Scientist: This site on the WYL domain-containing protein from Isoalcanivorax pacificus mixes leucines, valines and aromatic rings with charged side chains. A binder has to cover greasy surface without stranding polar groups away from water. Here are the two chains.

Target: MVHAREDLACSFESLAVCELNTEVLRPILQARREGKRVDIQYASLSSPEPEYRVIQPHTVVHSAYRWHVRVWCEKNGEFRDFVLSKISESTGITLPATHCANQNEAWNASVTLTLIPAPGLSRAQKAVIAGDYGLKNMQLSIPTRGALVSYVLQQLRVDSSPRERSPEAQQVVVKNRDKVARWLIDAG

Starting minibinder, 66 residues: MIEEALARIRALAEKNGVPPFDLENPGQSKKERKALIKIRLEFLRKVQRIEDEDDEEERRRRRRRR

The two are predicted to dock like this:
């Protein structure tokens, strides 16, 4: 639907278009602001039948080209993210939330990702990668939150899965993988 | 100019509880960064509009009760 846009439009506008239903979003934002709960209907590729669950939202995040809400999920008894565009219904619940952002360990953990060119690359290839990623002294350090590690790696096209992909496909790898491993969650 | 846009995004993000992290990702191209700034501004304006509508509705309810 975007026609008269300039050179920015075709690539980034197709990536950027995220149509969020205001009536779904409103109860979630209200619950976050008021410290209350919300009942949502959610479906994903791994669980395509819509299911209801009560959540206690604390933060809205844009990462990996999608908007997420970070919540305490009462069904699972854990903090997790839900993709806002996959929520089909939301209904506010007047009960006060029992969990908040300061209890979310992953959200409050400070970590630094250290990225380097893949070791199997030639010197010339590493120089190209250094230019492309803006590496200094052949590395890039990104301070972030534990909860955001997987999203940052996904956005940079770095293997974020618990198991290693084919090494030939990797341009950049995590140098300090041991120190950030607990935050490397396969986000299916 | 770009610093002004970033400051505005940070202010809106803080007001609405949205972390501004993506703006500090140095692995992004300049074109990609500009697109993400636009997306974030559009979303934050939508959030602000929802909050404004909710505030207006609450004020109407108070006047009707009085």
């Amino acid at each position: 639907m975007v026609h008269a846009r300039e050179d920015l439009a075709c690539s980034f506008e197709s990536l950027a278009v995220c149509e969020l239903n205001t009536e779904v979003l409103r109860p979630i934002l209200q619950a976050r602001r008021e410290g209350k709960r919300v009942d949502i209907q959610y479906a994903s590729l791994s669980s395509p039948e819509p299911e209801y669950r009560v959540i206690q939202p604390h933060t809205v995040v844009h990462s990996a080209y999608r908007w997420h809400v970070r919540v305490w999920c009462e069904k699972n008894g854990e903090f997790r993210d839900f993709v806002l565009s996959k929520i089909s219904e939301s209904t506010g619940i007047t009960l006060p939330a029992t969990h908040c952002a300061n209890q979310n360990e992953a959200w409050n953990a400070s970590v630094t990702l250290t990225l380097i060119p893949a070791p199997g690359l030639s010197r010339a290839q590493k120089a190209v990668i250094a230019g492309d990623y803006g590496l200094k002294n052949m590395q890039l350090s990104i301070p972030t939150r534990g909860a955001l590690v997987s999203y940052v790696l996904q956005q940079l096209r770095v293997d974020s899965s618990p198991r290693e992909r084919s090494p030939e496909a990797q341009q950049v790898v995590v140098k300090n993988r041991d120190k950030v491993a607990r935050w490397l969650i396969d986000a299916g | 100019m770009i610093e002004e846009a970033l400051a505005r995004i940070r202010a809106l993000a803080e007001k609405n509880g949205v972390p501004p992290f993506d703006l500090e990702n140095p692995g992004q191209s300049k074109k990609e960064r500009k697109a993400l700034i636009k997306i974030r501004l559009e979303f934050l304006r939508k959030v602000q509009r929802i909050e404004d509508e909710d505030d207006e509705e609450e004020r109407r309810r108070r006047r009707r009760r009085r």

How do they meet?

Colleague: Every structure and binding outcome here is a prediction, with no measurement behind it. The binder's second helix lies along the target, setting Phe43 against target Leu20, Val60 and Trp67, while its acidic residues pair with target Arg26 and Arg33. The loop before that helix also reaches the target. Each binder mutant is compared with the template, meaning the best design so far.

Scientist: What does Gly17→Trp + Ile50→Tyr do?

Colleague: Computed binding goes down, so neither is kept. In the template, loop residue Gly17 grazes target Arg32 and Thr59, while Ile50 on the second helix rests against target Thr22, Leu25, Arg26 and Leu29. The mutant cannot be placed reliably. Either large ring might crowd the interface, but their effects can't be separated.

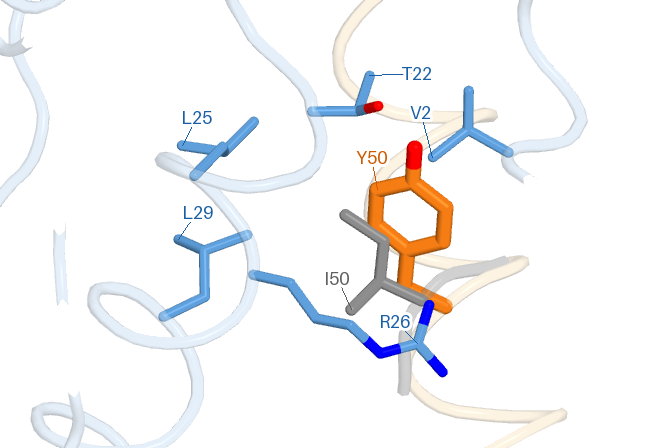
Ile50→Tyr near target Val2, Thr22, Leu25, Arg26 and Leu29, with the old side chain gray, the new one orange and target residues blue. Only one of the repeated predictions is pictured each time, with dashes for its possible hydrogen bonds; the discussion ignores those that don't recur across predictions.

Scientist: And Gln28→Ser, in the loop?

Colleague: Computed binding holds level, and the template stays. Glutamine only brushes target Gln155, and serine is similarly tentative with target Asp132 and Leu156. Binder Pro19 loses its packing against target Thr59 and Trp107 at no evident cost.

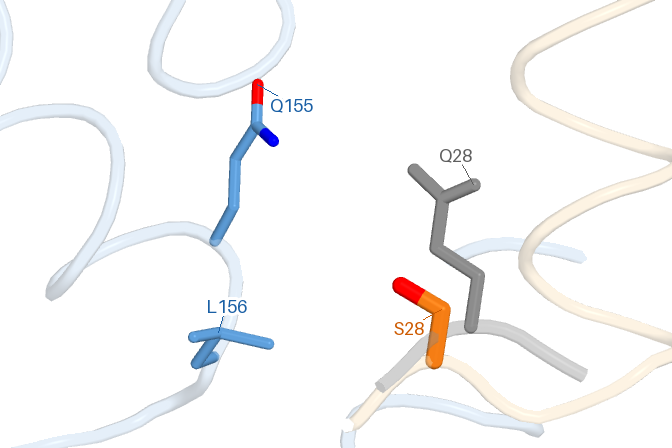
Gln28→Ser beside target Gln155 and Leu156.

Scientist: What about Ile39→Val on the second helix?

Colleague: There is little change in computed binding, so isoleucine remains. It leans on target Ala16, whereas valine, a carbon smaller, just skims target Glu13, Ala16, Val17 and His62. That extra carbon seems to contribute little.

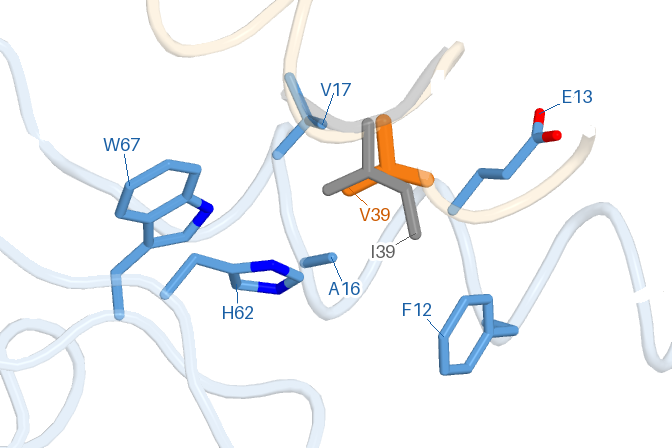
Ile39→Val with target Phe12, Glu13, Ala16, Val17, His62 and Trp67.

Scientist: How does Ile50→Asn fare?

Colleague: Computed binding goes down, and the mutation is dropped. Isoleucine covered the target patch around Leu25 and Leu29, and no dependable arrangement emerges with asparagine. A polar amide probably suits those leucines poorly. Together with the tyrosine mutant, this suggests a preference for a moderately sized aliphatic group.

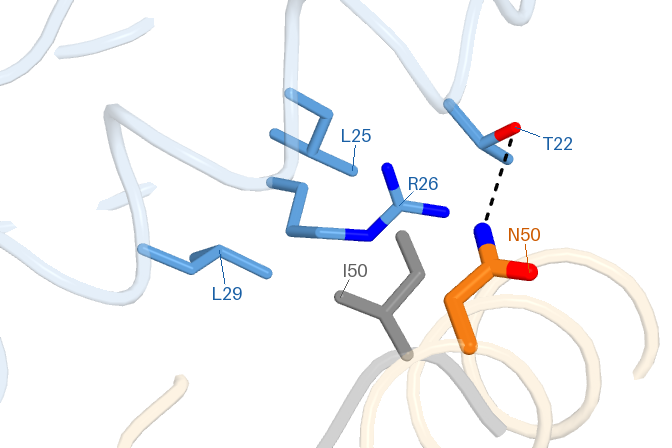
Ile50→Asn among target Thr22, Leu25, Arg26 and Leu29.

Scientist: Lys31→Arg, early in that helix?

Colleague: Computed binding is about the same, so lysine stays. It lightly touches target Leu8 and Phe12, while arginine keeps the charge but finds no lasting partner. Elsewhere, binder Arg40 settles against target His62, without a net benefit.

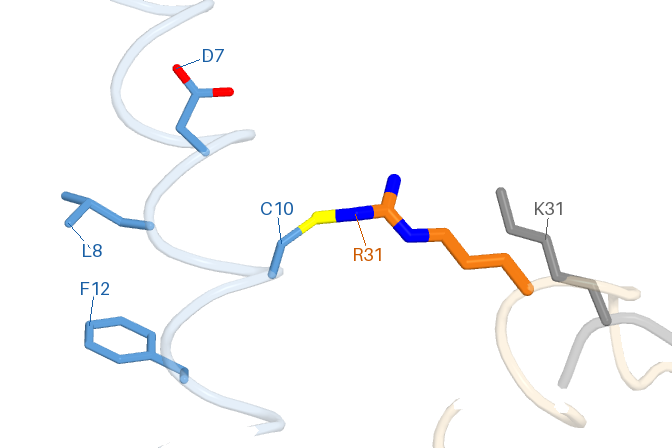
Lys31→Arg near target Asp7, Leu8, Cys10 and Phe12.

Scientist: What happens with Val18→Ile in the loop?

Colleague: Computed binding goes up sharply, and this becomes the template. Valine hardly reaches target Val60, but isoleucine presses against both Val60 and Trp67 on the target's strands. Other loop contacts appear too: binder Phe21, Asn25 and Pro26 meet target Leu148, Gln155 and Tyr133, respectively. The added carbon plausibly fills a hydrophobic gap and helps seat the whole loop.

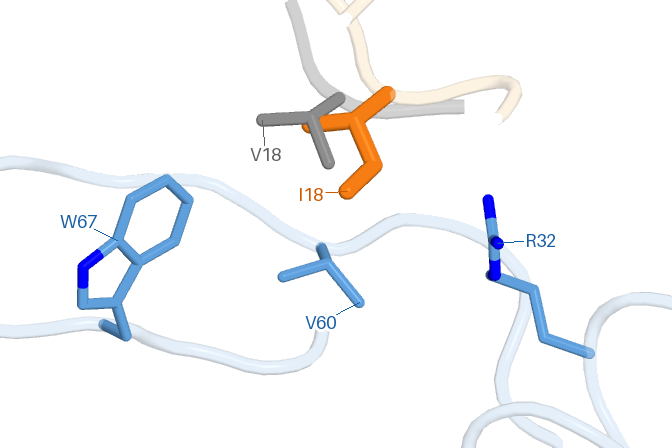
Val18→Ile beside target Arg32, Val60 and Trp67.

Scientist: And Arg8→Gln + Glu32→Asp?

Colleague: Computed binding hardly moves, and neither is adopted. Position 8, on the binder's first helix, makes no stable contact either way. Glu32, on the second, has a salt bridge to target Arg157 in this template, which the shorter aspartate loses. That bridge appears dispensable.

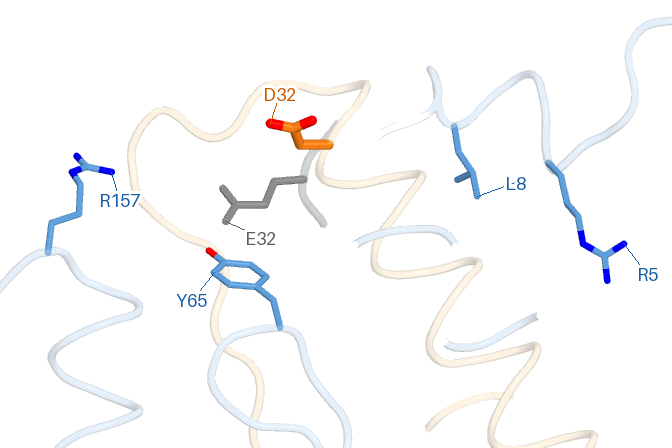
Glu32→Asp with target Arg5, Leu8, Tyr65 and Arg157.

Scientist: What does Arg40→Phe do on the second helix?

Colleague: Computed binding goes up, so Phe40 joins the template. Arginine lay against target His62 and Trp67 and hydrogen-bonded to the histidine. Phenylalanine keeps the packing, and binder Asp22 now hydrogen-bonds to that histidine. The loop also shifts, with Pro26 gaining target Ile142 and Asn25 easing off target Gln155 and Leu156. A neutral ring may suit the aromatic neighbours because it is cheaper to withdraw from water than a charge.

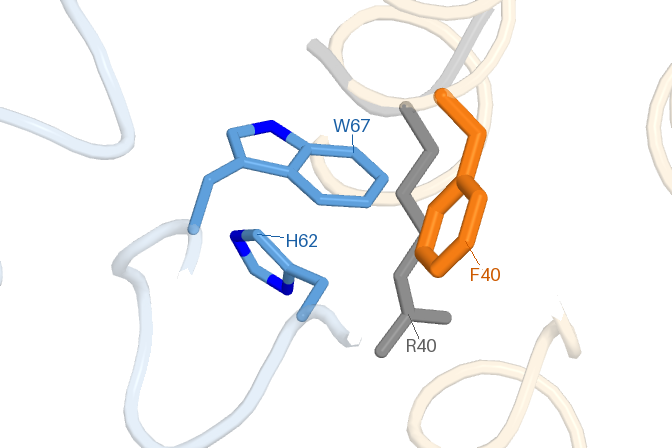
Arg40→Phe beside target His62 and Trp67.

Scientist: Then Phe40→Met + Phe43→Val?

Colleague: Computed binding goes down steeply, and both phenylalanines stay. Methionine still contacts target His62 and Trp67. Phe43 spanned target Leu20, Leu25, Val60, Trp67 and Leu84, whereas valine reaches only Leu20 and Trp67. Binder Asp22 also loses its hydrogen bond to target His62. An underfilled pocket around binder position 43 is a likely cause, though neither mutation is tested alone.

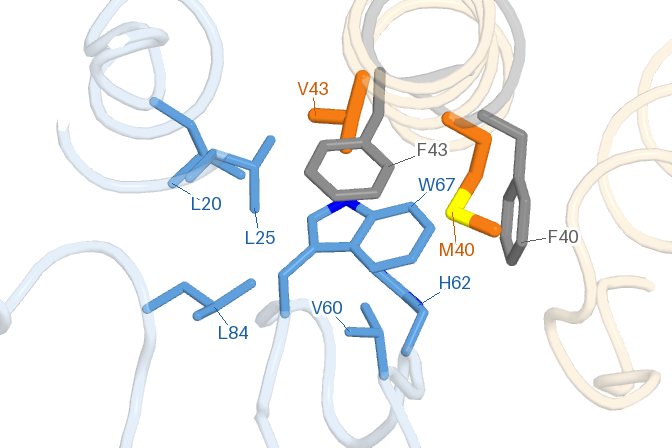
Phe40→Met + Phe43→Val among target Leu20, Leu25, Val60, His62, Trp67 and Leu84.

Scientist: How about Glu32→Asn?

Colleague: Computed binding is essentially unchanged, as is the template. The neutral amide gives up the salt bridge to target Arg157 and finds no steady replacement. As with aspartate, the loss seems cheap, perhaps because water competes well for those charges.

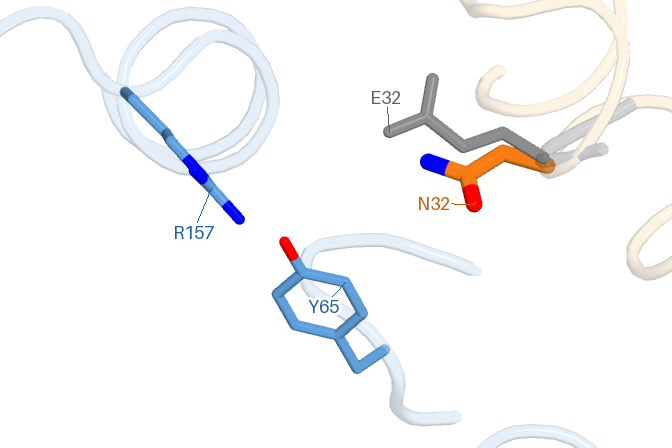
Glu32→Asn near target Tyr65 and Arg157.

Scientist: What comes of Phe21→Asp + Lys46→Gln?

Colleague: Computed binding goes up, and both are carried forward. In the loop, Phe21 lay against target Val61, Trp107, Arg145 and Leu148. Aspartate keeps the Leu148 contact and forms a salt bridge with Arg145. On the helix, Gln46 preserves lysine's hydrogen bonds to target Thr22 and the Leu20 backbone, while extending its packing to target Glu19 and Leu25. Binder Arg49 also pairs with that glutamate. Better charge matching and a snugger neutral side chain could both help, so the credit belongs to the pair.

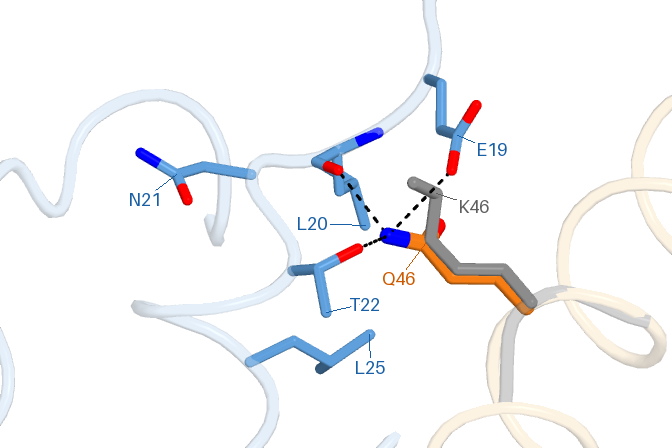
Lys46→Gln with target Glu19, Leu20, Asn21, Thr22 and Leu25.

Scientist: And Gln28→Leu?

Colleague: Computed binding stays level, so it isn't kept. Glutamine grazes target Arg5 and Gln155, while leucine sits more firmly on Gln155. Hydrocarbon against a polar side chain may offer little reward.

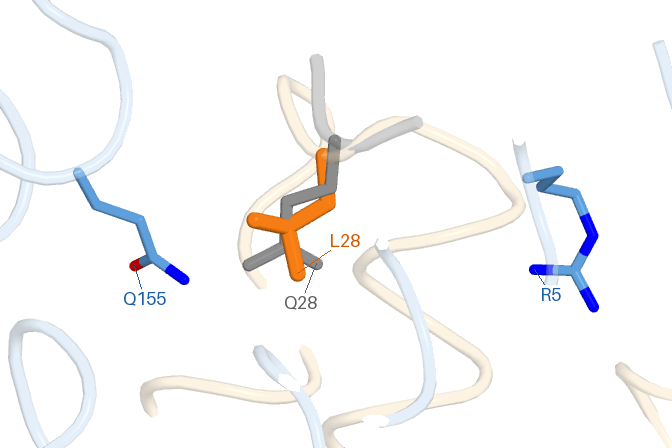
Gln28→Leu beside target Arg5 and Gln155.

Scientist: What about Asn25→Ile, also in the loop?

Colleague: Here computed binding goes down, and asparagine remains. It only skims target Ile142, Val152 and Gln155, whereas isoleucine nestles against target Ile142, Val152 and Leu156. Meanwhile, binder Gly27 and Glu32 let go of target Arg5, with Glu32 turning to target Arg157. The contacts don't clearly explain the drop. Possibly the loop needs a backbone shape that a beta-branched residue resists.

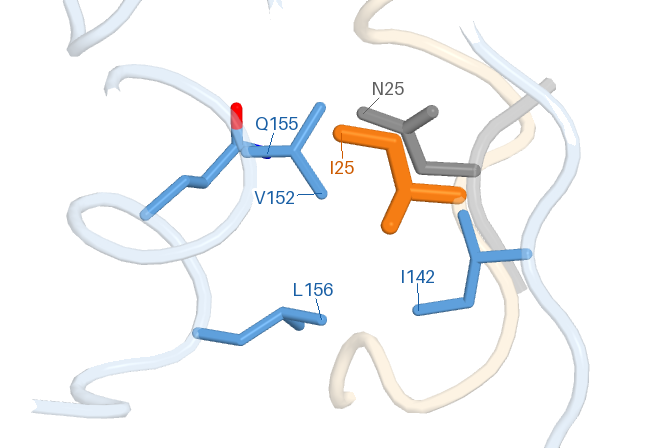
Asn25→Ile near target Ile142, Val152, Gln155 and Leu156.

Scientist: Asp22→Ser + Lys34→Glu?

Colleague: No real shift in computed binding, and the template stands. Serine retains the loop's hydrogen bond to target His62 and also bonds to its backbone, so it seems a fair substitute for aspartate. Binder position 34, on the second helix, has no persistent contact with either charge.

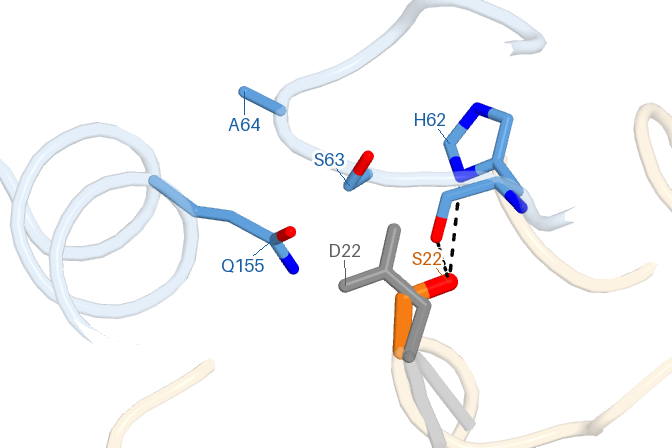
Asp22→Ser with target His62, Ser63, Ala64 and Gln155.

Scientist: How does Ala35→Arg do on that helix?

Colleague: Computed binding is much the same, so alanine stays. Its methyl rests on target Phe12, which arginine only brushes. Binder Gly27 and Glu32 again lose target Arg5, suggesting that this loss alone doesn't explain the Asn25→Ile result.

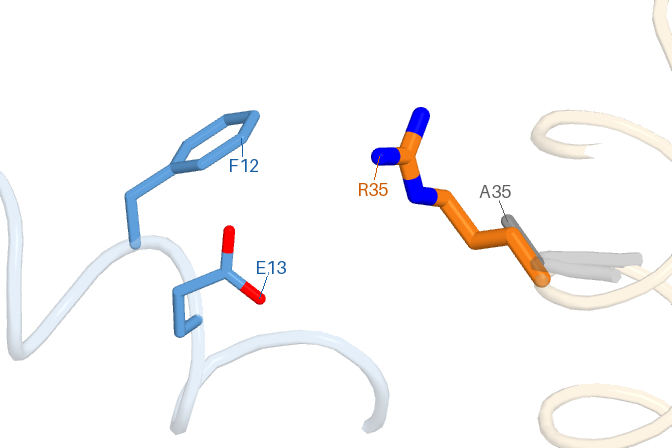
Ala35→Arg beside target Phe12 and Glu13.

Scientist: And Glu57→Ala, farther along?

Colleague: Computed binding holds steady, and the template is retained. Neither side chain engages the target consistently, so the charge probably matters little to this interface.

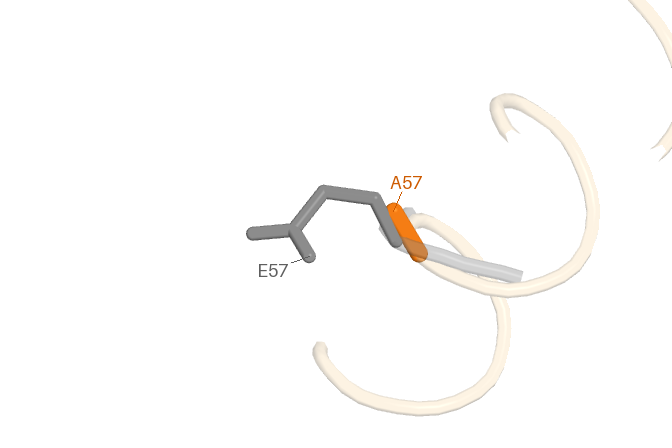
Glu57→Ala, with no target residue close enough to draw.

Scientist: What does Asp22→Ser + Gln28→Leu give?

Colleague: About the same computed binding, so neither is taken up. Serine keeps aspartate's hydrogen bond to target His62, adds one to that residue's backbone, and uses its own backbone to bond with target Gln155. Leucine again firms up a glancing contact with Gln155. However, binder Ala35 and Ile39 lose their packing on target Phe12 and His62, respectively. The gains and losses may cancel.

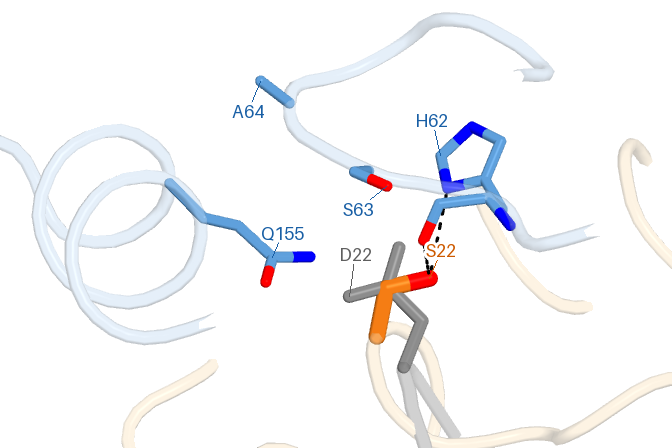
Asp22→Ser near target His62, Ser63, Ala64 and Gln155.

Scientist: Which design comes out best overall?

Colleague: The one carrying Val18→Ile + Phe21→Asp + Arg40→Phe + Lys46→Gln. Its computed binding is far above the starting design's, and its interface is predicted with confidence.

Final sequence: MIEEALARIRALAEKNGIPPDDLENPGQSKKERKALIKIFLEFLRQVQRIEDEDDEEERRRRRRRR

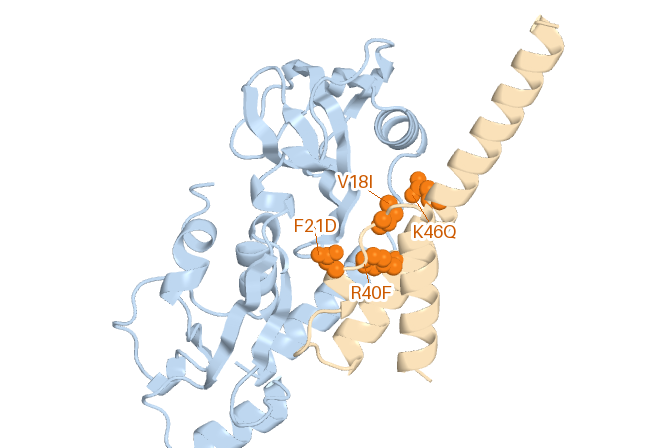
The whole final complex, with the target pale blue, the binder pale orange and side chains that differ from the start as orange spheres.

Scientist: So what does this target want from a binder?

Colleague: The predictions favor well-fitted hydrophobic side chains at the centre. Binder Ile18 reaches target Val60 and Trp67, and an aromatic Phe40 lies against target His62 and Trp67. A large ring at binder position 43 appears to fill the neighbouring pocket, while aliphatic Ile50 covers target Leu25 and Leu29.

Around that core, they favor the combination of an acid at binder position 21, facing target Arg145, and a neutral hydrogen-bonding side chain at 46, facing target Leu20 and Thr22. Binder position 22 accepts aspartate or serine beside target His62, and the mutations tried at 28, 31, 32, 35 and 39 make little difference.

They argue against a small polar residue at binder position 50, bulky rings at 17 and 50 together, shrinking 40 and 43 together, and isoleucine at 25, even though it adds hydrophobic contact.